# Designing a minibinder for a GCN5-related N-acetyltransferase

The target is a GCN5-related N-acetyltransferase from *Chthoniobacter flavus*.

Target sequence: MLTMRSAAEHEVPTLHRLGLSSFQNRDRFDWGWTEEYLQYLLSTSSGFLHVAEVAGEPQIVGLHCGVWNYPECREDQCRFYWLYIDSRFRRRGIGTQLIQYSLARAAERGKRSAIVGIWGSDEPARQVVEHLGFQQVETLNLMRLTLD

Starting binder: MLLAESDVDFEGSRVRIEVYDDGDRYARATTDDGRTVYVVPAVSPDNQDPDYVTVYVLLDERPGDPPRVKKYRIPAR

Backbone model:
């Protein structure tokens, strides 16, 4: 049986390690996955950190995080950041269920939309959000000028 | 009303933090190098020390990724 809930502050070290184990295949990114980021999500009215647990062994197997309010968002818009599922528990719909759980909490807060950024190379993440009905609204281009 | 103020070093920038309470608590940040940072005061009861105000300073420069965040405890006025 799968249970979904908000994380507790004492779980931050465990959740930090879960995310780190998921990032080992993405060594090109430095995006501030830290215990302080997780503490921020739990210690302010702005953030959320939702977890999925498997019954029979009290083990967290997935997490989803984001913010309800951020200075750059409209008041009726929330922003989703990261979804991680333990590799042993993937392809069981847990990611979809976690995002749906977060969407339900967003609706309770009067949110009318959710925004997520997806790297162009992250096909699995794109498939999950498209399955849930997210639609692409923008593409960002990174441009560089090398100076001598 | 200004509750707390401090200067901190964050991600290579010098950041001036000001925390106010005008019925609701909020904070402002300015940098010495033009970077945009945000400051959010903590509301968690596990960080309630009347001599300090706890804030989170955020740098959100990479779309699609979470921001960089650091916690600071700054002396209350």
């Amino acid at each position: 049986m799968l249970t979904m809930r908000s994380a507790a502050e004492h779980e931050v070290p465990t959740l930090h390690r879960l995310g780190l184990s998921s990032f080992q295949n993405r060594d090109r990114f430095d995006w501030g996955w830290t215990e302080e980021y997780l503490q921020y999500l739990l210690s302010t009215s702005s953030g959320f950190l939702h977890v999925a647990e498997v019954a029979g062994e009290p083990q967290i197997v997935g997490l989803h995080c984001g913010v309800w309010n951020y200075p750059e968002c409209r008041e009726d818009q929330c922003r989703f950041y990261w979804l991680y599922i333990d590799s042993r528990f993937r392809r069981r719909g847990i990611g979809t269920q976690l995002i749906q759980y977060s969407l339900a909490r967003a609706a309770e807060r009067g949110k009318r939309s959710a925004i997520v950024g997806i790297w162009g190379s992250d096909e699995p993440a794109r498939q999950v959000v498209e399955h849930l009905g997210f639609q692409q609204v923008e593409t960002l281009n990174l441009m560089r000028l090398t100076l001598d | 009303m200004l509750l707390a103020e401090s200067d901190v070093d964050f991600e290579g920038s010098r950041v001036r933090i000001e925390v106010y309470d005008d019925g609701d608590r909020y904070a402002r940040a300015t940098t010495d190098d033009g970077r945009t940072v945000y400051v959010v005061p903590a509301v968690s009861p596990d960080n309630q020390d009347p001599d300090y105000v706890t804030v989170y300073v955020l740098l959100d420069e990479r779309p699609g990724d979470p921001p960089r965040v650091k916690k600071y405890r700054i002396p209350a006025r």

All structures and binding changes described here come from computational prediction, not from measurement.

## 1. P41G

Binder Pro41, in a strand, only grazed target Thr44. With glycine in its place, the mutant was expected to be a weaker binder than the starting design, which remained the current lead. It could not be placed on the target with confidence. Proline restricts the backbone and glycine frees it, so the substitution may have loosened a shape that neighbouring residues relied on.

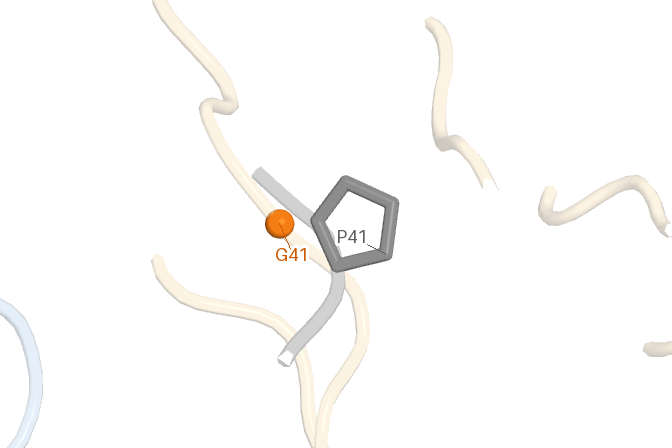
P41G is shown with the old side chain gray and the new one orange; target residues, blue in these close-ups, are too distant to appear here. Here and below, any dashes link polar atoms that lie close in one sampled model; the discussion ignores those that don't recur across predictions.

## 2. R68H

Binder Arg68 formed a salt bridge with target Asp30 and rested against Gly32. Histidine left predicted binding about the same and was not kept. It only brushed target Asp30, Trp31 and Gly32, while binder Glu61 gained a backbone hydrogen bond to target Tyr70 and binder Pro66 met target Gly32. Either the salt bridge mattered little or these contacts made up for it.

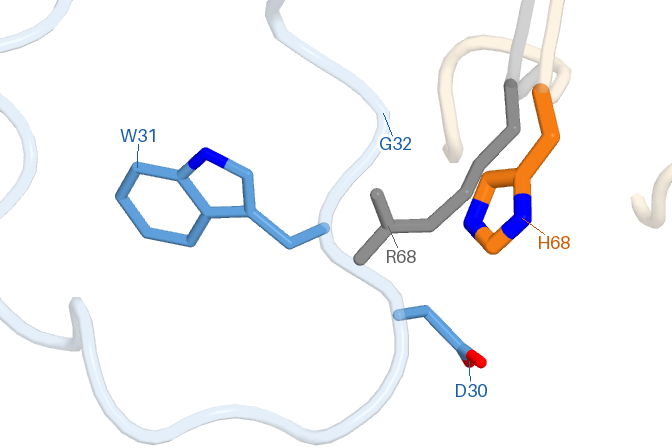
R68H is shown with target Asp30, Trp31 and Gly32.

## 3. S44Y

Binder Ser44, in a loop, lay against target Ser43. The tyrosine mutant was expected to bind about as well as the current lead, so serine stayed. Tyrosine touched the same target residue and found no further partner, suggesting that there was room for a ring but little for it to do.

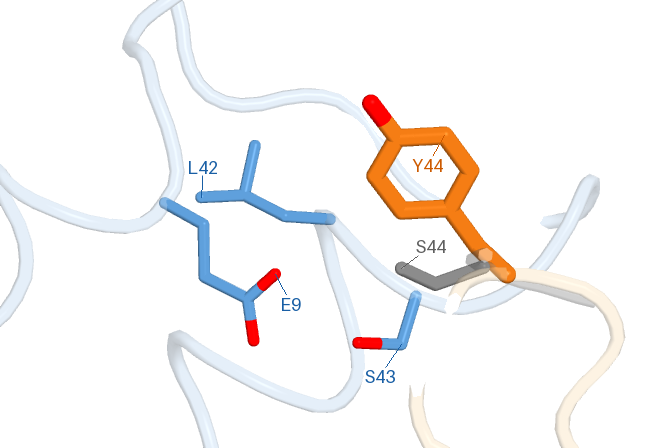
S44Y is shown with target Glu9, Leu42 and Ser43.

## 4. D60Y

Binder Asp60, another loop residue, contacted target Tyr70 and formed a salt bridge with Arg79. Tyrosine gave what was expected to be a far stronger binder, and this mutant became the current lead.

The salt bridge disappeared, but the ring packed against target Tyr70 and Pro71. Farther away, binder Ala42 came into contact with target Ser43. Aromatic rings pair well with proline and tyrosine, and covering this patch was probably worth more than a charge pair competing with water.

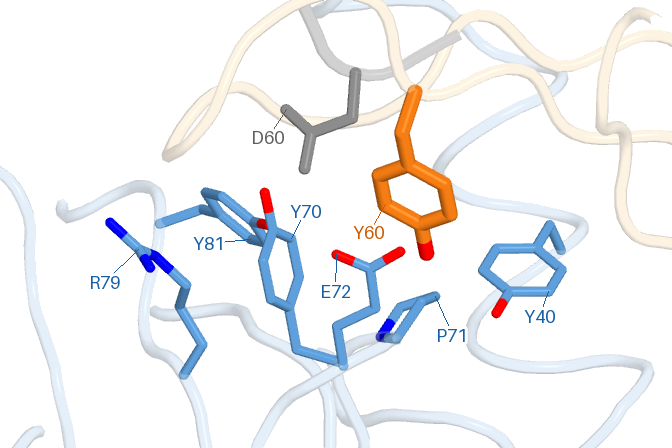
D60Y is shown with target Tyr40, Tyr70, Pro71 and Arg79.

## 5. V40L and V69T

Binder Val40 packed against target Tyr40 and Thr44, and binder Val69 against target Tyr37 and Tyr40. Changing them to leucine and threonine weakened predicted binding sharply, and both valines were retained.

The new residues kept the same partners. Binder Gly64 gained a backbone hydrogen bond to target Arg79, and binder Arg68 lost a contact it had been making with target Trp31. Leucine may have fitted the strand less well, or threonine's hydroxyl may have been unwelcome among aromatic rings; the paired mutant could not distinguish these possibilities.

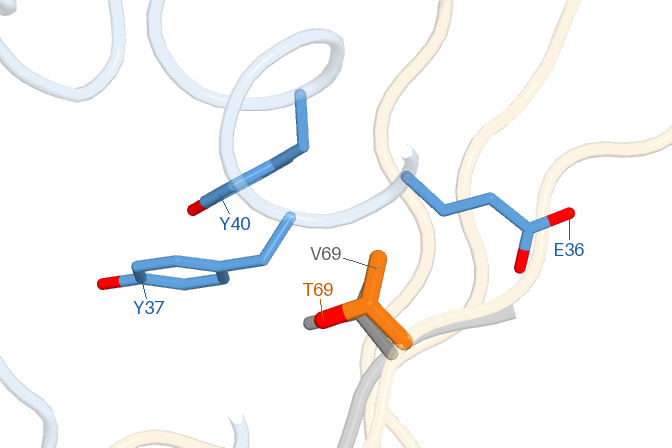
V69T is shown with target Glu36, Tyr37 and Tyr40.

## 6. K71L

Binder Lys71, in a strand, made a backbone hydrogen bond to target Glu36. The leucine mutant was expected to be a much weaker binder and was set aside.

Leucine barely reached target Glu36, and the bond was lost. Binder Glu61 and Gly64 picked up contacts with target Trp31 and Tyr81, respectively, but binder residues 40, 42 and 43 lost contacts around target Ser43 and Thr44. This suggests that the binder shifted, perhaps because a nonpolar side chain suited the acidic neighbour poorly.

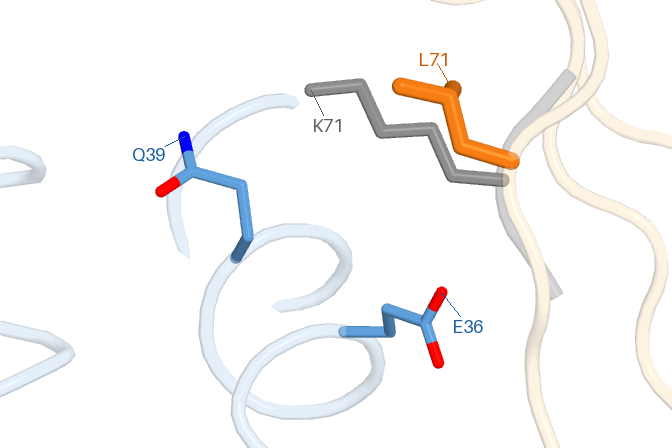
K71L is shown with target Glu36 and Gln39.

## 7. R68F and K71Y

In the current lead, binder Arg68 leaned on target Trp31, and binder Lys71 had its backbone bond to target Glu36. Making both aromatic caused a large drop in predicted binding, so neither substitution was kept.

Binder Phe68 still met target Trp31, and binder Tyr71 lay against target Glu36 without the hydrogen bond. The bond from binder Gly64 to target Arg79 appeared again. Losing lysine was a plausible cause, given the previous mutant, although phenylalanine may have contributed.

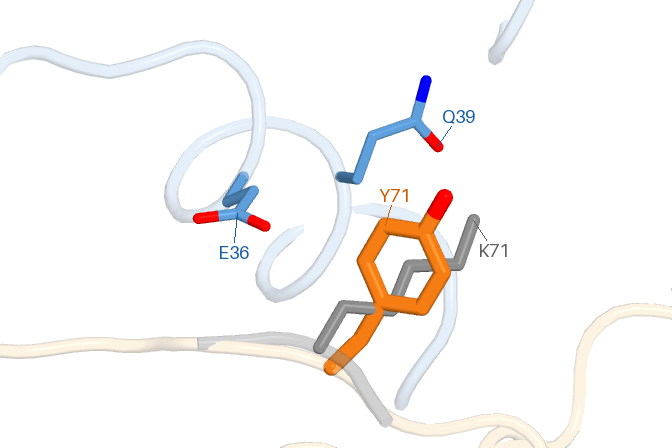
K71Y is shown with target Glu36 and Gln39.

## 8. A42V

Binder Ala42 sat in a loop against target Ser43. A far weaker binder was expected with valine, and the current lead stood.

Valine still touched target Ser43, but binder Ser44 lost both its contact there and a hydrogen bond it had formed with target Glu9. Binder Asp46 also moved away from that glutamate, and binder Gly64 bonded to target Arg79. The branched side chain probably crowded a close approach and displaced the loop.

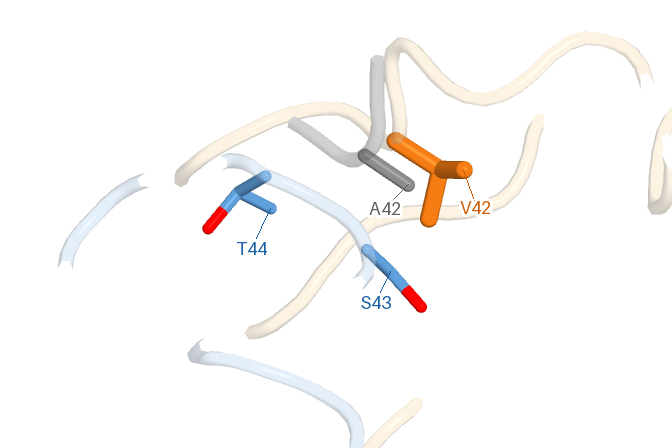
A42V is shown with target Ser43 and Thr44.

## 9. D65E and P67K

Binder Asp65 contacted target Trp31, and binder Pro67, in the same loop, packed against target Tyr37. With glutamate and lysine at these positions, the mutant was expected to be a weaker binder and was not carried forward.

Glutamate found no stable partner, and lysine only skimmed target Trp31 and Gly32. Binder Arg68 traded its contact with target Trp31 for a salt bridge to Asp30. Losing proline's rigidity and its fit against tyrosine could explain the decline, but neither substitution was tested alone.

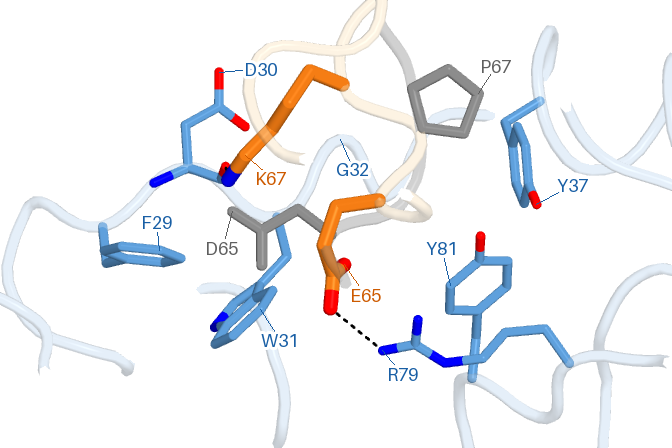
D65E and P67K are shown with target Asp30, Trp31, Gly32 and Tyr37.

## 10. Y38F and L58M

Binder Tyr38 rested on target Pro71, and binder Leu58 on target Tyr40, both from strands. Predicted binding fell steeply with phenylalanine and methionine, and the pair was rejected.

Each kept its predecessor's partner, and binder Gly64 again bonded to target Arg79, so the contacts did not explain the loss. Even substitutions that look conservative can be costly together.

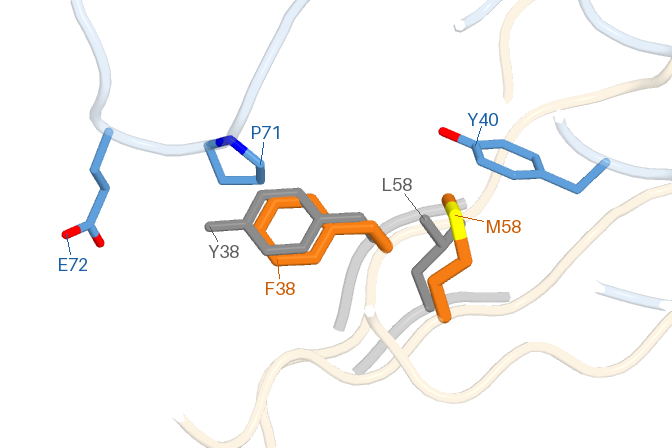
Y38F and L58M are shown with target Tyr40, Pro71 and Glu72.

## 11. A42S and Y56F

Binder Ala42 touched target Ser43. Binder Tyr56 spread across target Gln39, Tyr40, Ser43 and Thr44, and also hydrogen-bonded to that serine. The mutant with serine and phenylalanine was expected to be a stronger binder and became the current lead, carrying D60Y, A42S and Y56F.

Binder Phe56 preserved the packing without the hydrogen bond, while binder Ser42 bonded to the backbone of target Ser43. Serine may have supplied a polar contact while staying small enough for a spot that had not suited valine, though the credit could not be divided between the substitutions. The bond from binder Gly64 to target Arg79 also formed, but having appeared in several poorer mutants, it was unlikely to explain the gain alone.

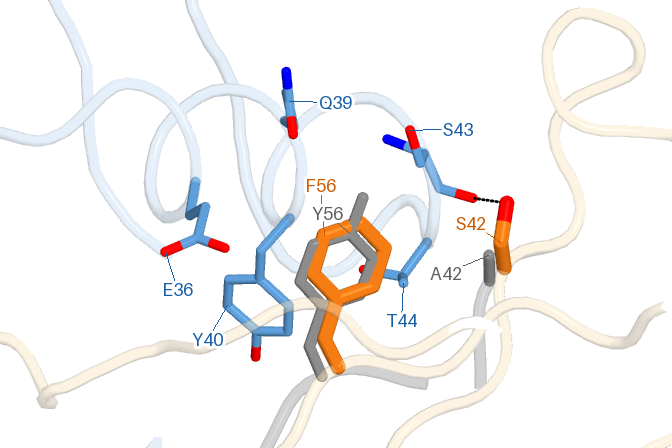
A42S and Y56F are shown with target Gln39, Tyr40, Ser43 and Thr44.

## 12. P63Y

Binder Pro63, in a loop, lay against target Glu72. Tyrosine made no appreciable difference to predicted binding, and proline stayed.

The new ring packed against target Tyr70 and hydrogen-bonded to Arg79. Binder residues 60, 62 and 64 also gained contacts with target Tyr70, while binder Gly64 lost its bond to target Arg79. The loop seemed to have exchanged one workable arrangement for another, with no net benefit from the added contacts.

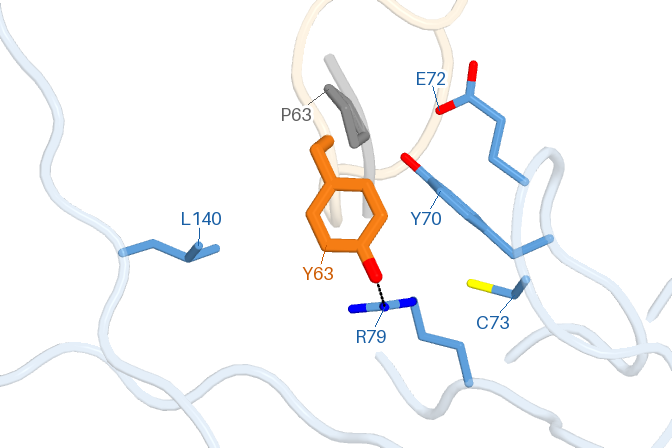
P63Y is shown with target Tyr70, Glu72 and Arg79.

## 13. K70R and K71E

Binder Lys70 barely reached target Glu36, the residue to which binder Lys71 made its backbone bond. Substituting arginine and glutamate produced what was expected to be a much weaker binder, so both lysines remained.

Each new residue merely grazed target Glu36, and the hydrogen bond was gone. Repulsion between the glutamates was a likely contributor, although the arginine's effect was not isolated.

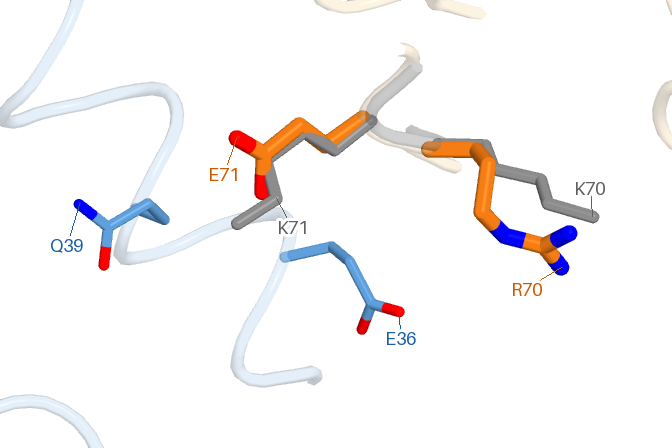
K70R and K71E are shown with target Glu36 and Gln39.

## 14. V43L

Binder Val43 shared a backbone-to-backbone hydrogen bond with target Ser43 and packed against Thr44. The leucine mutant was expected to bind much like the current lead and was not adopted. Both interactions survived, though binder Ser42 lost its bond to target Ser43. This position may have worked mainly through its backbone, leaving some freedom in the side chain.

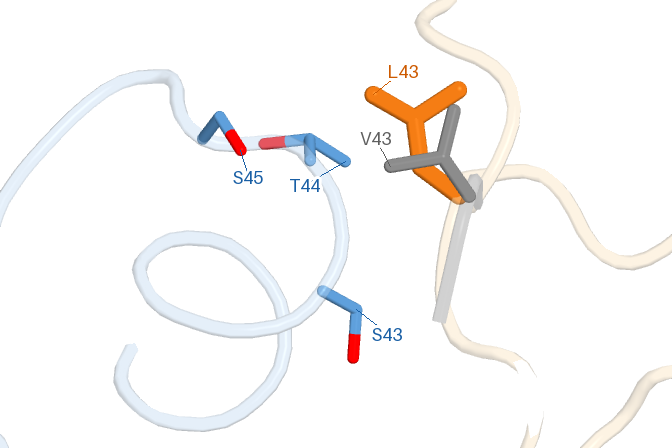
V43L is shown with target Ser43, Thr44 and Ser45.

## 15. D46N

Binder Asp46, in a loop, sat close to target Glu9, which was also negatively charged. With asparagine, a stronger binder was expected, and D46N joined the earlier substitutions in the current lead.

Binder Asn46 hydrogen-bonded to target Glu9. Asparagine is nearly the same size as aspartate but is neutral and can donate hydrogen bonds, so it probably turned a repulsion into an attraction with little disturbance.

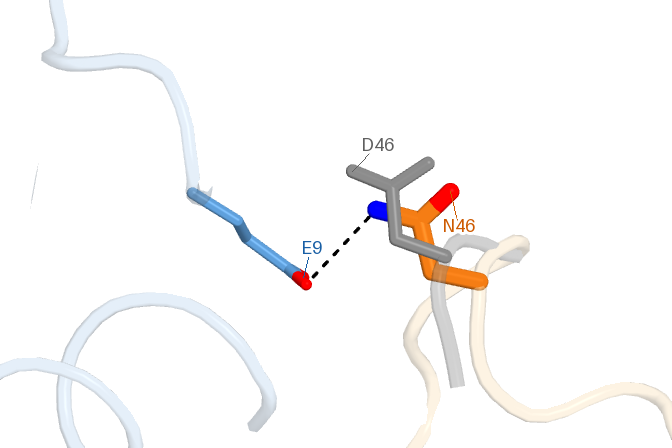
D46N is shown with target Glu9.

## 16. P41H

Binder Pro41 still made only glancing contact with target Thr44. Histidine lowered predicted binding greatly, and proline was retained.

The histidine had no lasting contact with the target. Binder Tyr60 regained a contact with target Tyr70, but binder Val40 and Phe56 both lost target Thr44, and binder Ser42 lost its bond to target Ser43. Together with the glycine mutant, this suggested that proline mattered for positioning its neighbours.

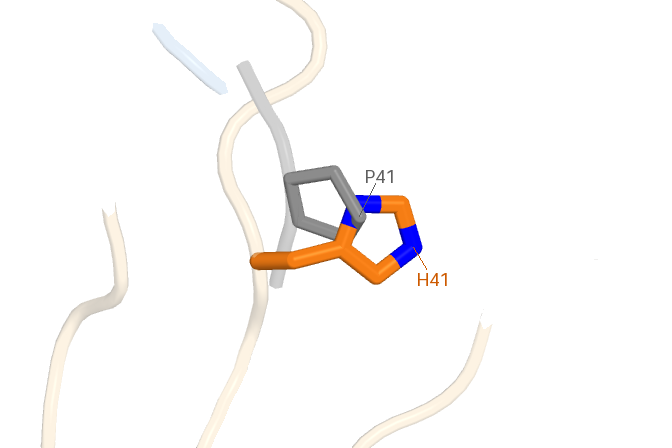
P41H is shown with no target residue near enough to draw.

## 17. V69W

Binder Val69 nestled against target Glu36, Tyr37 and Tyr40, on the face of a helix. The tryptophan mutant was expected to be a far weaker binder and was discarded. No reliable arrangement of the complex emerged, so its contacts could not be read. The large ring system probably could not fit where valine had.

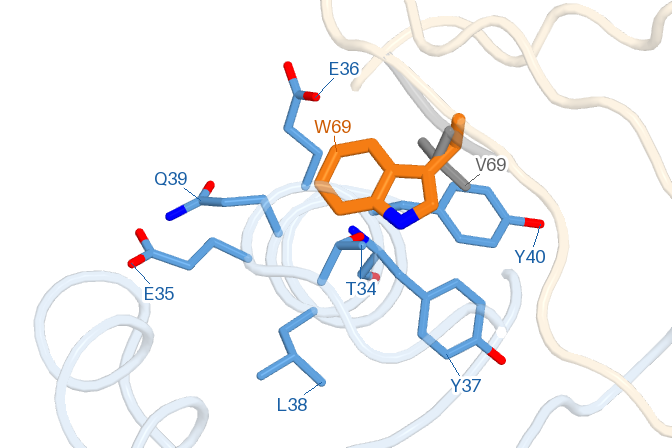
V69W is overlaid on the earlier design's pose, with target Glu36, Tyr37 and Tyr40 among the residues drawn.

## 18. K71R

Arginine replaced binder Lys71, whose backbone bonded to target Glu36. Predicted binding weakened, leaving the current lead in place.

Arginine only brushed target Glu36 and Gln39, and the bond was lost, as with every other replacement here. The decline was milder than for leucine, hinting that positive charge helped but was not sufficient. Side-chain shape can apparently decide whether a backbone bond forms.

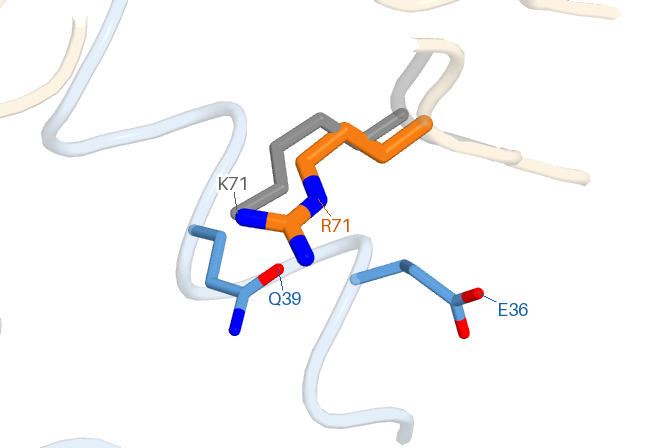
K71R is shown with target Glu36 and Gln39.

## 19. F56I and D65F

Binder Phe56 covered target Gln39, Tyr40, Ser43 and Thr44, whereas binder Asp65 now scarcely touched target Tyr81. With isoleucine at 56 and phenylalanine at 65, the mutant was expected to be a much weaker binder, and neither was kept. Its position on the target was too uncertain to interpret. Losing the broad ring at 56 was a plausible cause, but the added bulk at 65 could also have been responsible.

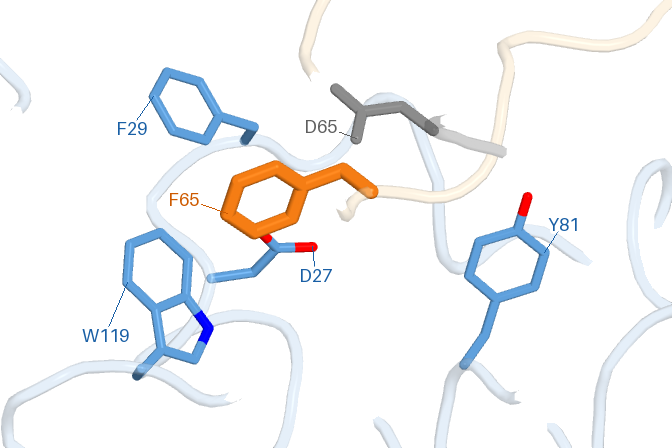
D65F is shown with target Asp27, Phe29, Tyr81 and Trp119.

## What this target wants from a binder

The best design came from mutant 15 and carried A42S, D46N, Y56F and D60Y. Its interface was modelled with confidence, and it was expected to be a far stronger binder than the starting design.

Final binder: MLLAESDVDFEGSRVRIEVYDDGDRYARATTDDGRTVYVVPSVSPNNQDPDYVTVFVLLYERPGDPPRVKKYRIPAR

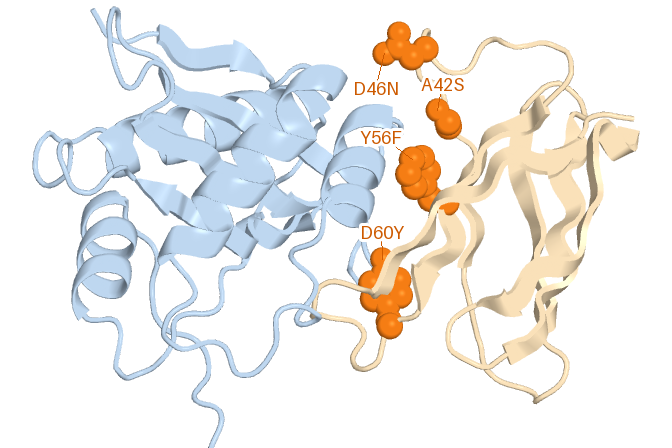
The final complex is shown with the target pale blue, the binder pale orange and the side chains that differ from the start as orange spheres.

The predictions favor close nonpolar packing along the target surface from Glu36 to Thr44. On the binder, that means an aromatic ring at 56, compact valines at 40 and 69, and leucine at 58, although much of this evidence came from paired substitutions. Binder Pro66 and Pro67 extend the packing over target Tyr37, with Pro66 also reaching target Tyr81 and Trp82. Beside target Pro71, the predictions favor tyrosine at binder position 60, the largest gain found, alongside the original Tyr38.

Among polar contacts, they favor lysine at binder position 71 for the backbone bond to target Glu36, a small residue such as serine at 42 beside target Ser43, and a neutral hydrogen-bond donor at 46 facing target Glu9. Binder Val43 adds a backbone bond to target Ser43, apparently helped into place by binder Pro41. Binder positions 43, 44, 63 and 68 each tolerated a substitution without benefit.

The predictions argue against replacing binder Pro41 or Lys71, adding bulk at binder positions 42 or 69, and placing negative charge next to target Glu9 or Glu36.